A tryptophan lies on a strand of a bacterial Imm33-like domain-containing protein, our target. Around it, strands and loops offer a binder a patch of nonpolar side chains and several acidic ones.

The target sequence: MNGISSQQLEVCLRFDAEPLVSPSDMKVGISRNVQDGVVPINGLRHVPVGDTTGWYIWAGEEVSEDSDFFVPLHVAHLADWCPQVIDYLALPPGSRFLLAPGYEDIWFDAAIVHE

The starting design, a 67-residue minibinder: MKLPPMSGADFREFVRLLGELVRAVREGASQEEVDQAKYRAARQLRRNGASQEEAFRILRELLAIFQ

This is the structural model for those sequences.
């Protein structure tokens, strides 16, 4: 057991994806606007490097190019900011999601992991 | 605005989904219904090669035309 919840495993099974844990002491990049009720909530996962899970999470239809749009946040605190993404955190590198009330889309974007 | 390449069948499906979105906006549907129609249309554009941001940009431009 490596910190993958049953809900996280269920998501991976629905997407037919190999789980990769996002340890609570590692970080995501997250935009502050996830706390503002803005939809949709988006995520994408790069290959983990160092103390990052590879996750970037933001709200809305656009990503700001401001250098401070994403701030680092430990997974342990993520539920305080954006509880609706927790079940998706075991999706493997290359995974993307888009979440809104009554709507869920999960897909694989090879460009994220292709080098 | 530049649409991704589509087969005739994919284009017909996109036109159907766009029609649902335009109707939802024109009829004053809830924001949740409008958003869901938008996300379905955006998903079709992504299946045809658009990025997520590209898909939303295309839909904003089309809505501006058809409102």
């Amino acid at each position: 057991m490596n910190g993958i919840s049953s809900q996280q495993l269920e998501v991976c099974l629905r997407f037919d994806a190999e789980p990769l844990v996002s340890p609570s002491d590692m970080k995501v990049g997250i935009s502050r606007n996830v706390q503002d009720g803005v939809v949709p909530i988006n995520g994408l996962r790069h290959v983990p490097v160092g103390d990052t899970t590879g996750w970037y999470i933001w709200a809305g239809e656009e990503v700001s190019e401001d250098s401070d749009f994403f701030v680092p946040l430990h997974v342990a605190h993520l539920a305080d900011w954006c509880p609706q993404v927790i079940d998706y955190l075991a999706l493997p590198p290359g995974s993307r999601f888009l979440l809104a009330p009554g709507y869920e889309d999960i897909w694989f974007d090879a460009a994220i992991v292709h080098e | 605005m530049k649409l991704p390449p589509m087969s005739g069948a994919d284009f017909r499906e996109f036109v159907r989904l766009l029609g649902e979105l335009v109707r939802a906006v024109r009829e004053g549907a809830s924001q949740e219904e409008v958003d869901q129609a938008k996300y379905r249309a955006a998903r079709q554009l992504r299946r045809n090669g658009a990025s997520q941001e590209e898909a939303f940009r295309i839909l904003r431009e089309l809505l501006a035309i058809f409102q």

Every structure and outcome here is a model's prediction, and none has been checked by experiment.

The binder meets the target with its second and third helices. On helix 2, its Tyr39 rests against the target's Pro40, Leu98, Ala100 and Tyr103, while its Arg46 reaches the target's Asp105 and that tryptophan, Trp107. Helix 3 faces the target's Asn42 and the acidic loop carrying Glu61 and Glu62. Each round edits the running best, the top-ranked binder so far.

Round 1 looks at Glu53Gln, and the predicted call is stronger binding. On helix 3, the glutamate hydrogen-bonds to the backbone of the target's Val63, whereas glutamine only grazes the target's Glu61 and Val63. Removing a negative charge beside an acidic loop may be worth more than the hydrogen bond. The edit is carried forward.

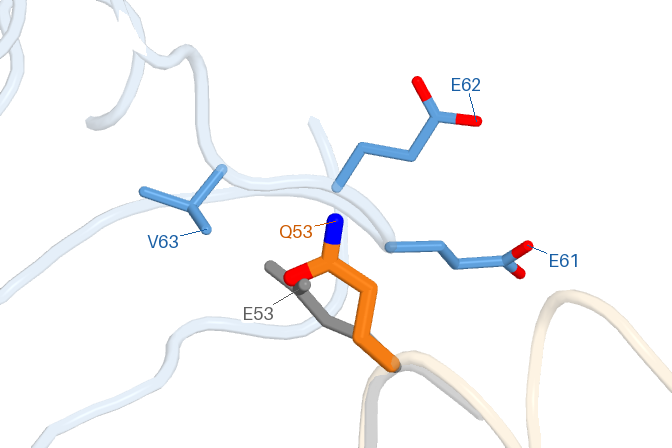
Glu53Gln, with the old side chain in gray, the new one in orange and the target's Glu61, Glu62 and Val63 in blue. In every panel, a dashed line is a polar contact in that particular model; the discussion ignores those that don't recur across predictions.

If Ala42Leu is tested, it should come out far behind the running best. The alanine, on helix 2, has no lasting contact with the target, and with leucine the binder cannot be placed reliably. Extra bulk might be hard to accommodate in this design, but no contacts show the cause. Alanine stays.

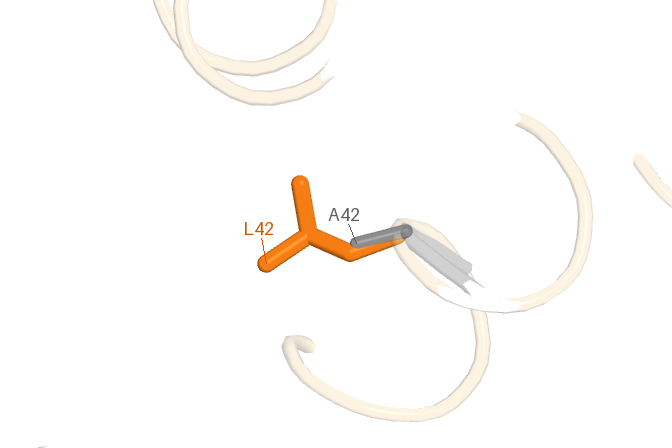
Ala42Leu laid onto the earlier design's pose, with no target residue near enough to draw.

Judged against the running best, the Gln52Asn variant's predicted hold is looser. From helix 3, glutamine hydrogen-bonds to the target's Asn42 and leans on its Trp107. Asparagine has the same amide on a chain one carbon shorter, and seems to lack the reach, only skimming the target's Asn42, Arg96, Leu98 and Trp107. The binder's Arg60 regains a salt bridge to the target's Glu61, but the edit is dropped.

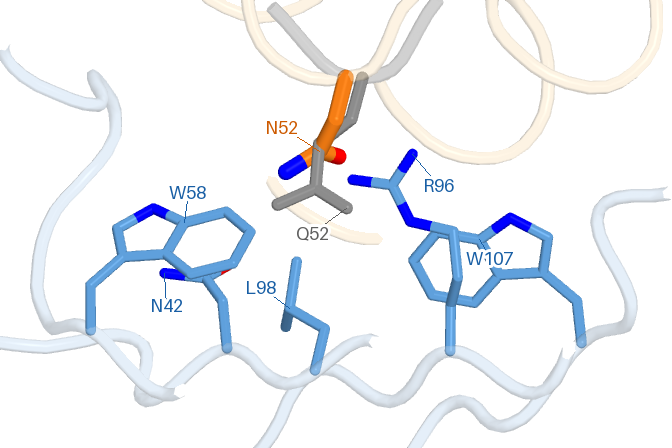
Gln52Asn among the target's Asn42, Trp58, Arg96, Leu98 and Trp107.

Round 4 tries Tyr39Trp, and the prediction is much weaker binding. Tyrosine covers the nonpolar patch and makes a backbone hydrogen bond with the target's Tyr103. The tryptophan variant yields no trustworthy bound arrangement. Its larger ring may fit the patch less well, and tyrosine is retained.

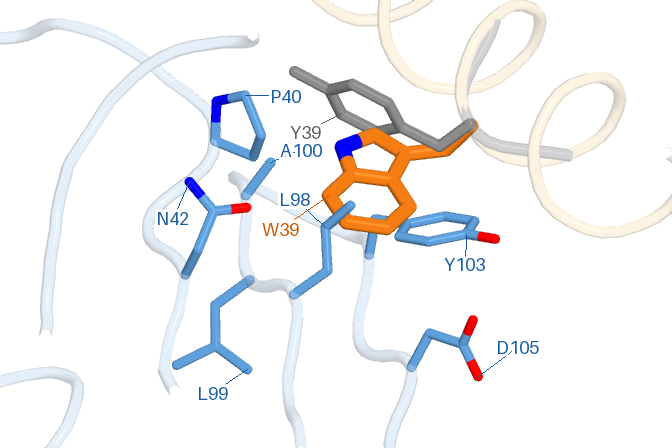
Tyr39Trp laid onto the earlier design's pose, near target residues including Pro40, Leu98, Ala100 and Tyr103.

Put to the test, Gln52Pro should trail the running best by a long way. Proline cannot supply glutamine's hydrogen bond to the target's Asn42, and its ring restricts the backbone. Either could matter, but the modelled complex is too uncertain to say which. Glutamine stays.

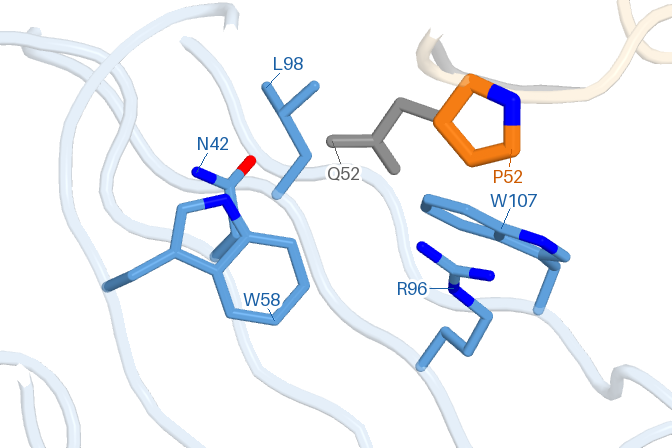
Gln52Pro laid onto the earlier design's pose, near target residues including Asn42 and Trp107.

With Arg46Met, the computed hold is looser than the running best's. Arginine forms a salt bridge with the target's Asp105 while lying against its Trp107, and methionine keeps only the tryptophan contact. The binder's Arg43 takes up both roles and its Arg60 pairs with the target's Glu61. However, the binder's Tyr39 loses its backbone hydrogen bond, and its Gln52 and Phe56 come off the target's Trp107 and Leu98, respectively. The compensation appears incomplete, and the edit is set aside.

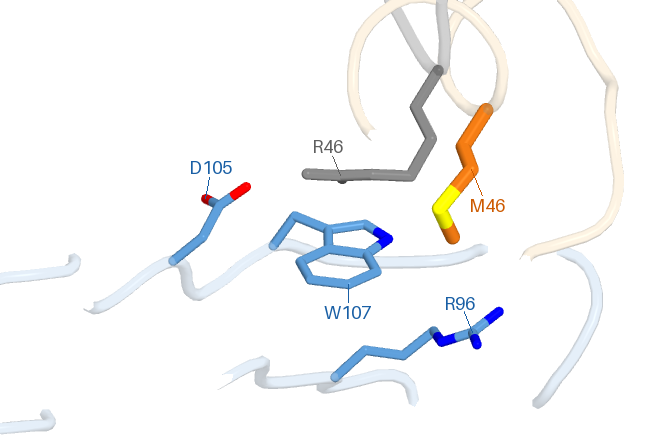
Arg46Met beside the target's Arg96, Asp105 and Trp107.

Round 7 combines Asp10Ala, Leu21Tyr and Ser51Pro, and the predicted call is improved binding. The first two sit on helix 1 and the third in the loop before helix 3. None holds a contact with the target before or after, although the binder's Arg60 recovers its salt bridge to the target's Glu61. An effect on the binder's own fold is plausible, but no single edit can take the credit. All three are carried forward.

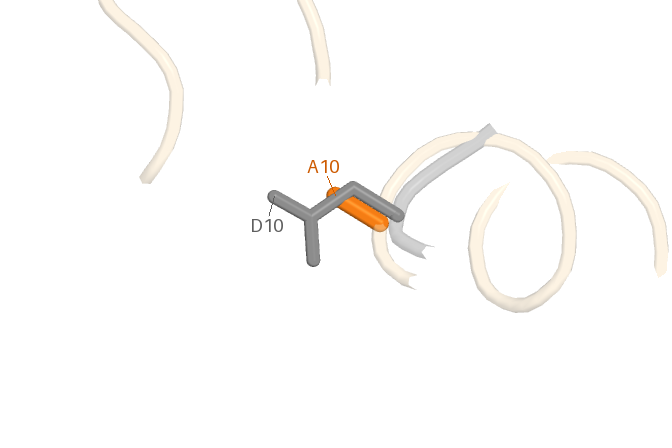
Asp10Ala, with no target residue near enough to draw.

If Arg43Leu is tested, it should land far behind the new running best. Arginine, on helix 2, rests against the target's Asp105, while leucine hardly reaches that residue or the target's Tyr103. A long, positive side chain probably suits this acidic spot even without a steady salt bridge. Arginine is kept.

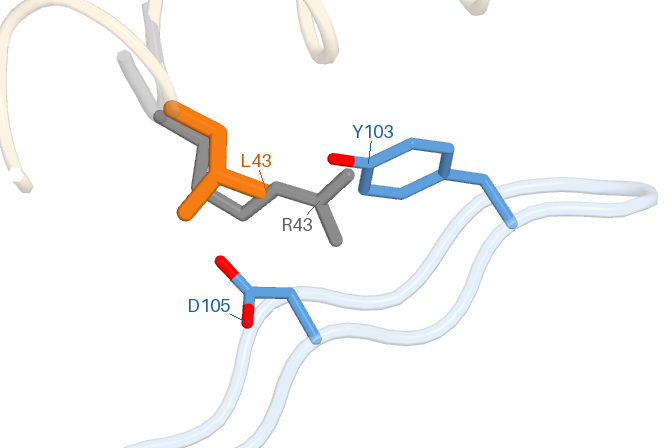
Arg43Leu beside the target's Tyr103 and Asp105.

Round 9 returns to Ala42Leu, and against the running best its predicted hold is firmer. Where alanine has no steady contact, leucine brushes the target's Leu98. Meanwhile the binder's Gln52 leaves the target's Trp107, and its Phe56 leaves the target's Leu98, so contacts alone hardly explain the gain. This edit fares very poorly in round 2, and only the round 7 edits separate the two backgrounds, which suggests that its value depends on the rest of the binder. Leu42 joins the running best.

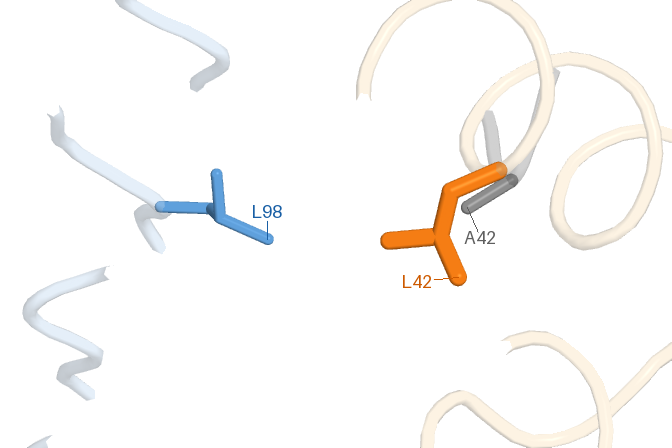
Ala42Leu next to the target's Leu98.

Round 10 takes another look at Tyr39Trp, and the prediction is reduced binding. This time tryptophan keeps all of tyrosine's contacts, including the backbone hydrogen bond, and adds the target's Val39. Yet the binder's Glu32 loses touch with the target's Pro101, as does its Gln36 with the target's Gly102. The bigger ring may fit only at its neighbours' expense, and tyrosine stays.

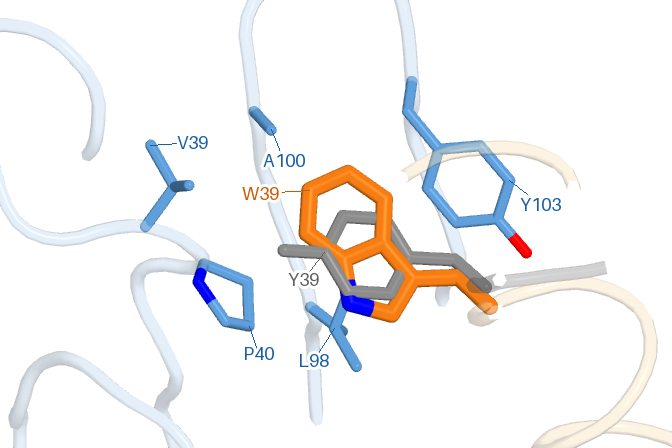
Tyr39Trp among the target's Val39, Pro40, Leu98, Ala100 and Tyr103.

Tested on this newer background, Gln52Asn should finish behind the running best. Glutamine's hydrogen bond to the target's Asn42 gives way to asparagine resting on the target's Trp107. Both asparagine variants lose that bond and both rank lower, so reaching Asn42 looks like this position's main job. The edit is dropped.

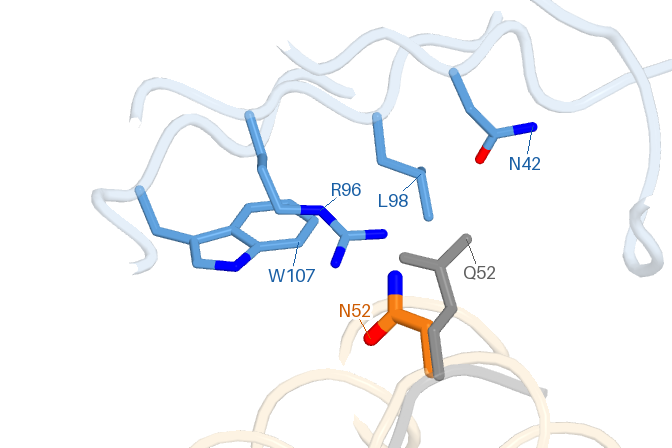
Gln52Asn with the target's Asn42, Arg96, Leu98 and Trp107.

Compared with the running best, the Glu32Trp variant's modelled grip is far looser. The glutamate, on helix 2, sits against the target's Pro101. Tryptophan preserves that contact and adds a hydrogen bond to the proline's backbone, while the binder's Gln36 slips off the target's Gly102. These small changes do not explain so large a drop. Glutamate remains.

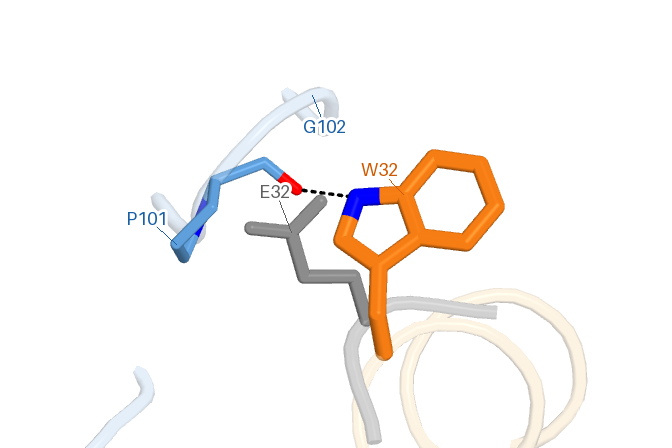
Glu32Trp beside the target's Pro101 and Gly102.

Round 13 looks at Arg40Leu, and the computed call is weaker binding. Arginine, on helix 2, only grazes the target's Tyr103, and leucine settles against it. But the binder's Gln36 loses its hydrogen bond to the backbone of the target's Pro101. The new nonpolar contact apparently fails to repay that loss, and the edit is left out.

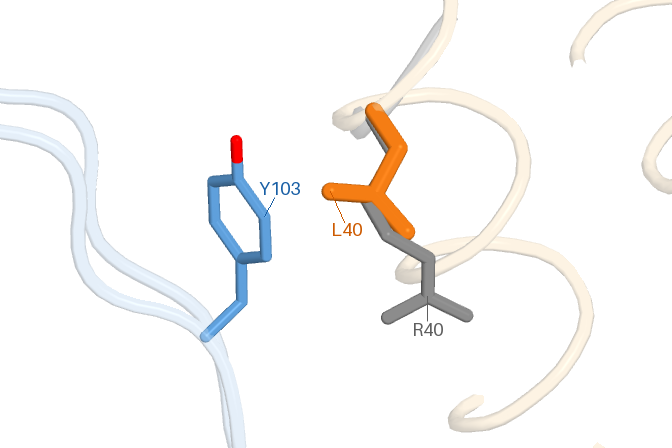
Arg40Leu next to the target's Tyr103.

If Phe56Ser is tested, it should fall far short of the running best. From helix 3, phenylalanine presses against the target's Pro40 and Glu61. With serine, no dependable binding position emerges. A small polar side chain probably leaves a gap where the ring meets the target, and phenylalanine stays.

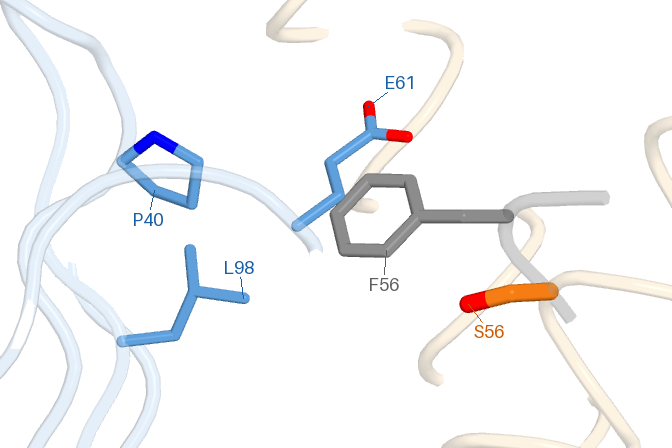
Phe56Ser laid onto the earlier design's pose, with the target's Pro40, Glu61 and Leu98.

Judged against the running best, Arg60Glu has a much looser predicted hold. Arginine, on helix 3, forms salt bridges with the target's Glu61 and Glu62. Glutamate finds no lasting partner, and the binder shifts on the target. Repulsion between like charges is the likely reason, and the edit is discarded.

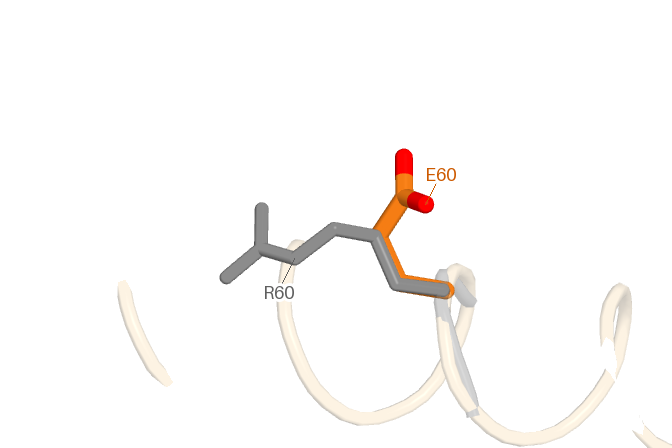
Arg60Glu with the old binder laid onto the new pose and no target residue near enough to draw.

Round 16 tries Arg46Tyr, and the prediction is sharply reduced binding. Tyrosine still lies against the target's Trp107, but offers the target's Asp105 a hydrogen bond in place of a salt bridge. The binder's Arg47 picks up that bridge and a hydrogen bond to the backbone of the target's Ile106, and the binder's Gln52 bonds to the target's Arg96. As with methionine, help from neighbours does not seem to replace a positive charge at position 46. Arginine stays.

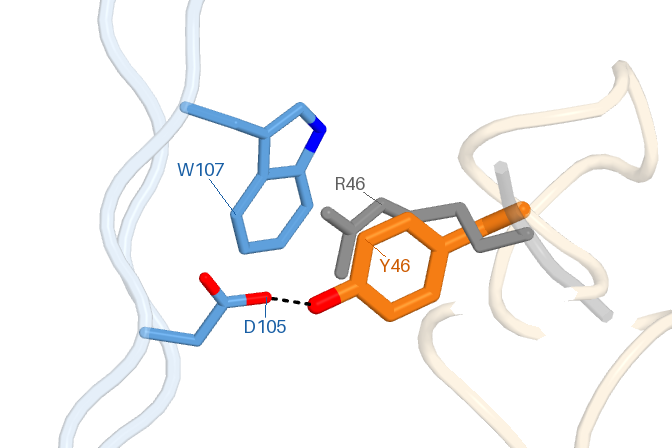
Arg46Tyr beside the target's Asp105 and Trp107.

The best design overall is the one from round 9, carrying Asp10Ala, Leu21Tyr, Ala42Leu, Ser51Pro and Glu53Gln. It ranks far above the start, and its interface is predicted with confidence.

Its sequence: MKLPPMSGAAFREFVRLLGEYVRAVREGASQEEVDQAKYRALRQLRRNGAPQQEAFRILRELLAIFQ

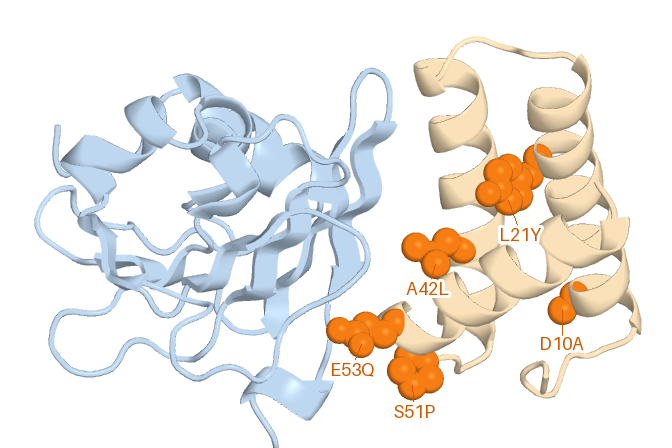
The whole final complex, with the target in pale blue, the binder in pale orange and the side chains that differ from the start as orange spheres.

So what does this target want from a binder? The predictions favor an aromatic centre flanked by positive charge. The binder's Tyr39 and Phe56 cover the nonpolar patch, with tyrosine preferred to tryptophan at 39. Arginines at binder positions 43 and 46 suit the area around the target's Asp105 and Trp107, and another at 60 suits the target's Glu61 and Glu62. Glutamines at binder positions 36 and 52 supply hydrogen bonds to the target's Pro101 backbone and Asn42, respectively. Neutral glutamine is favored over glutamate at 53, while leucine at 42 is favored only with the round 7 edits in place.

The predictions argue against acidic side chains facing the acidic loop, uncharged replacements at binder positions 43 and 46, asparagine or proline at 52, and serine at 56. They also disfavor tryptophan at 32 and leucine at 40, each of which gains a contact of its own while costing the binder's Gln36 another.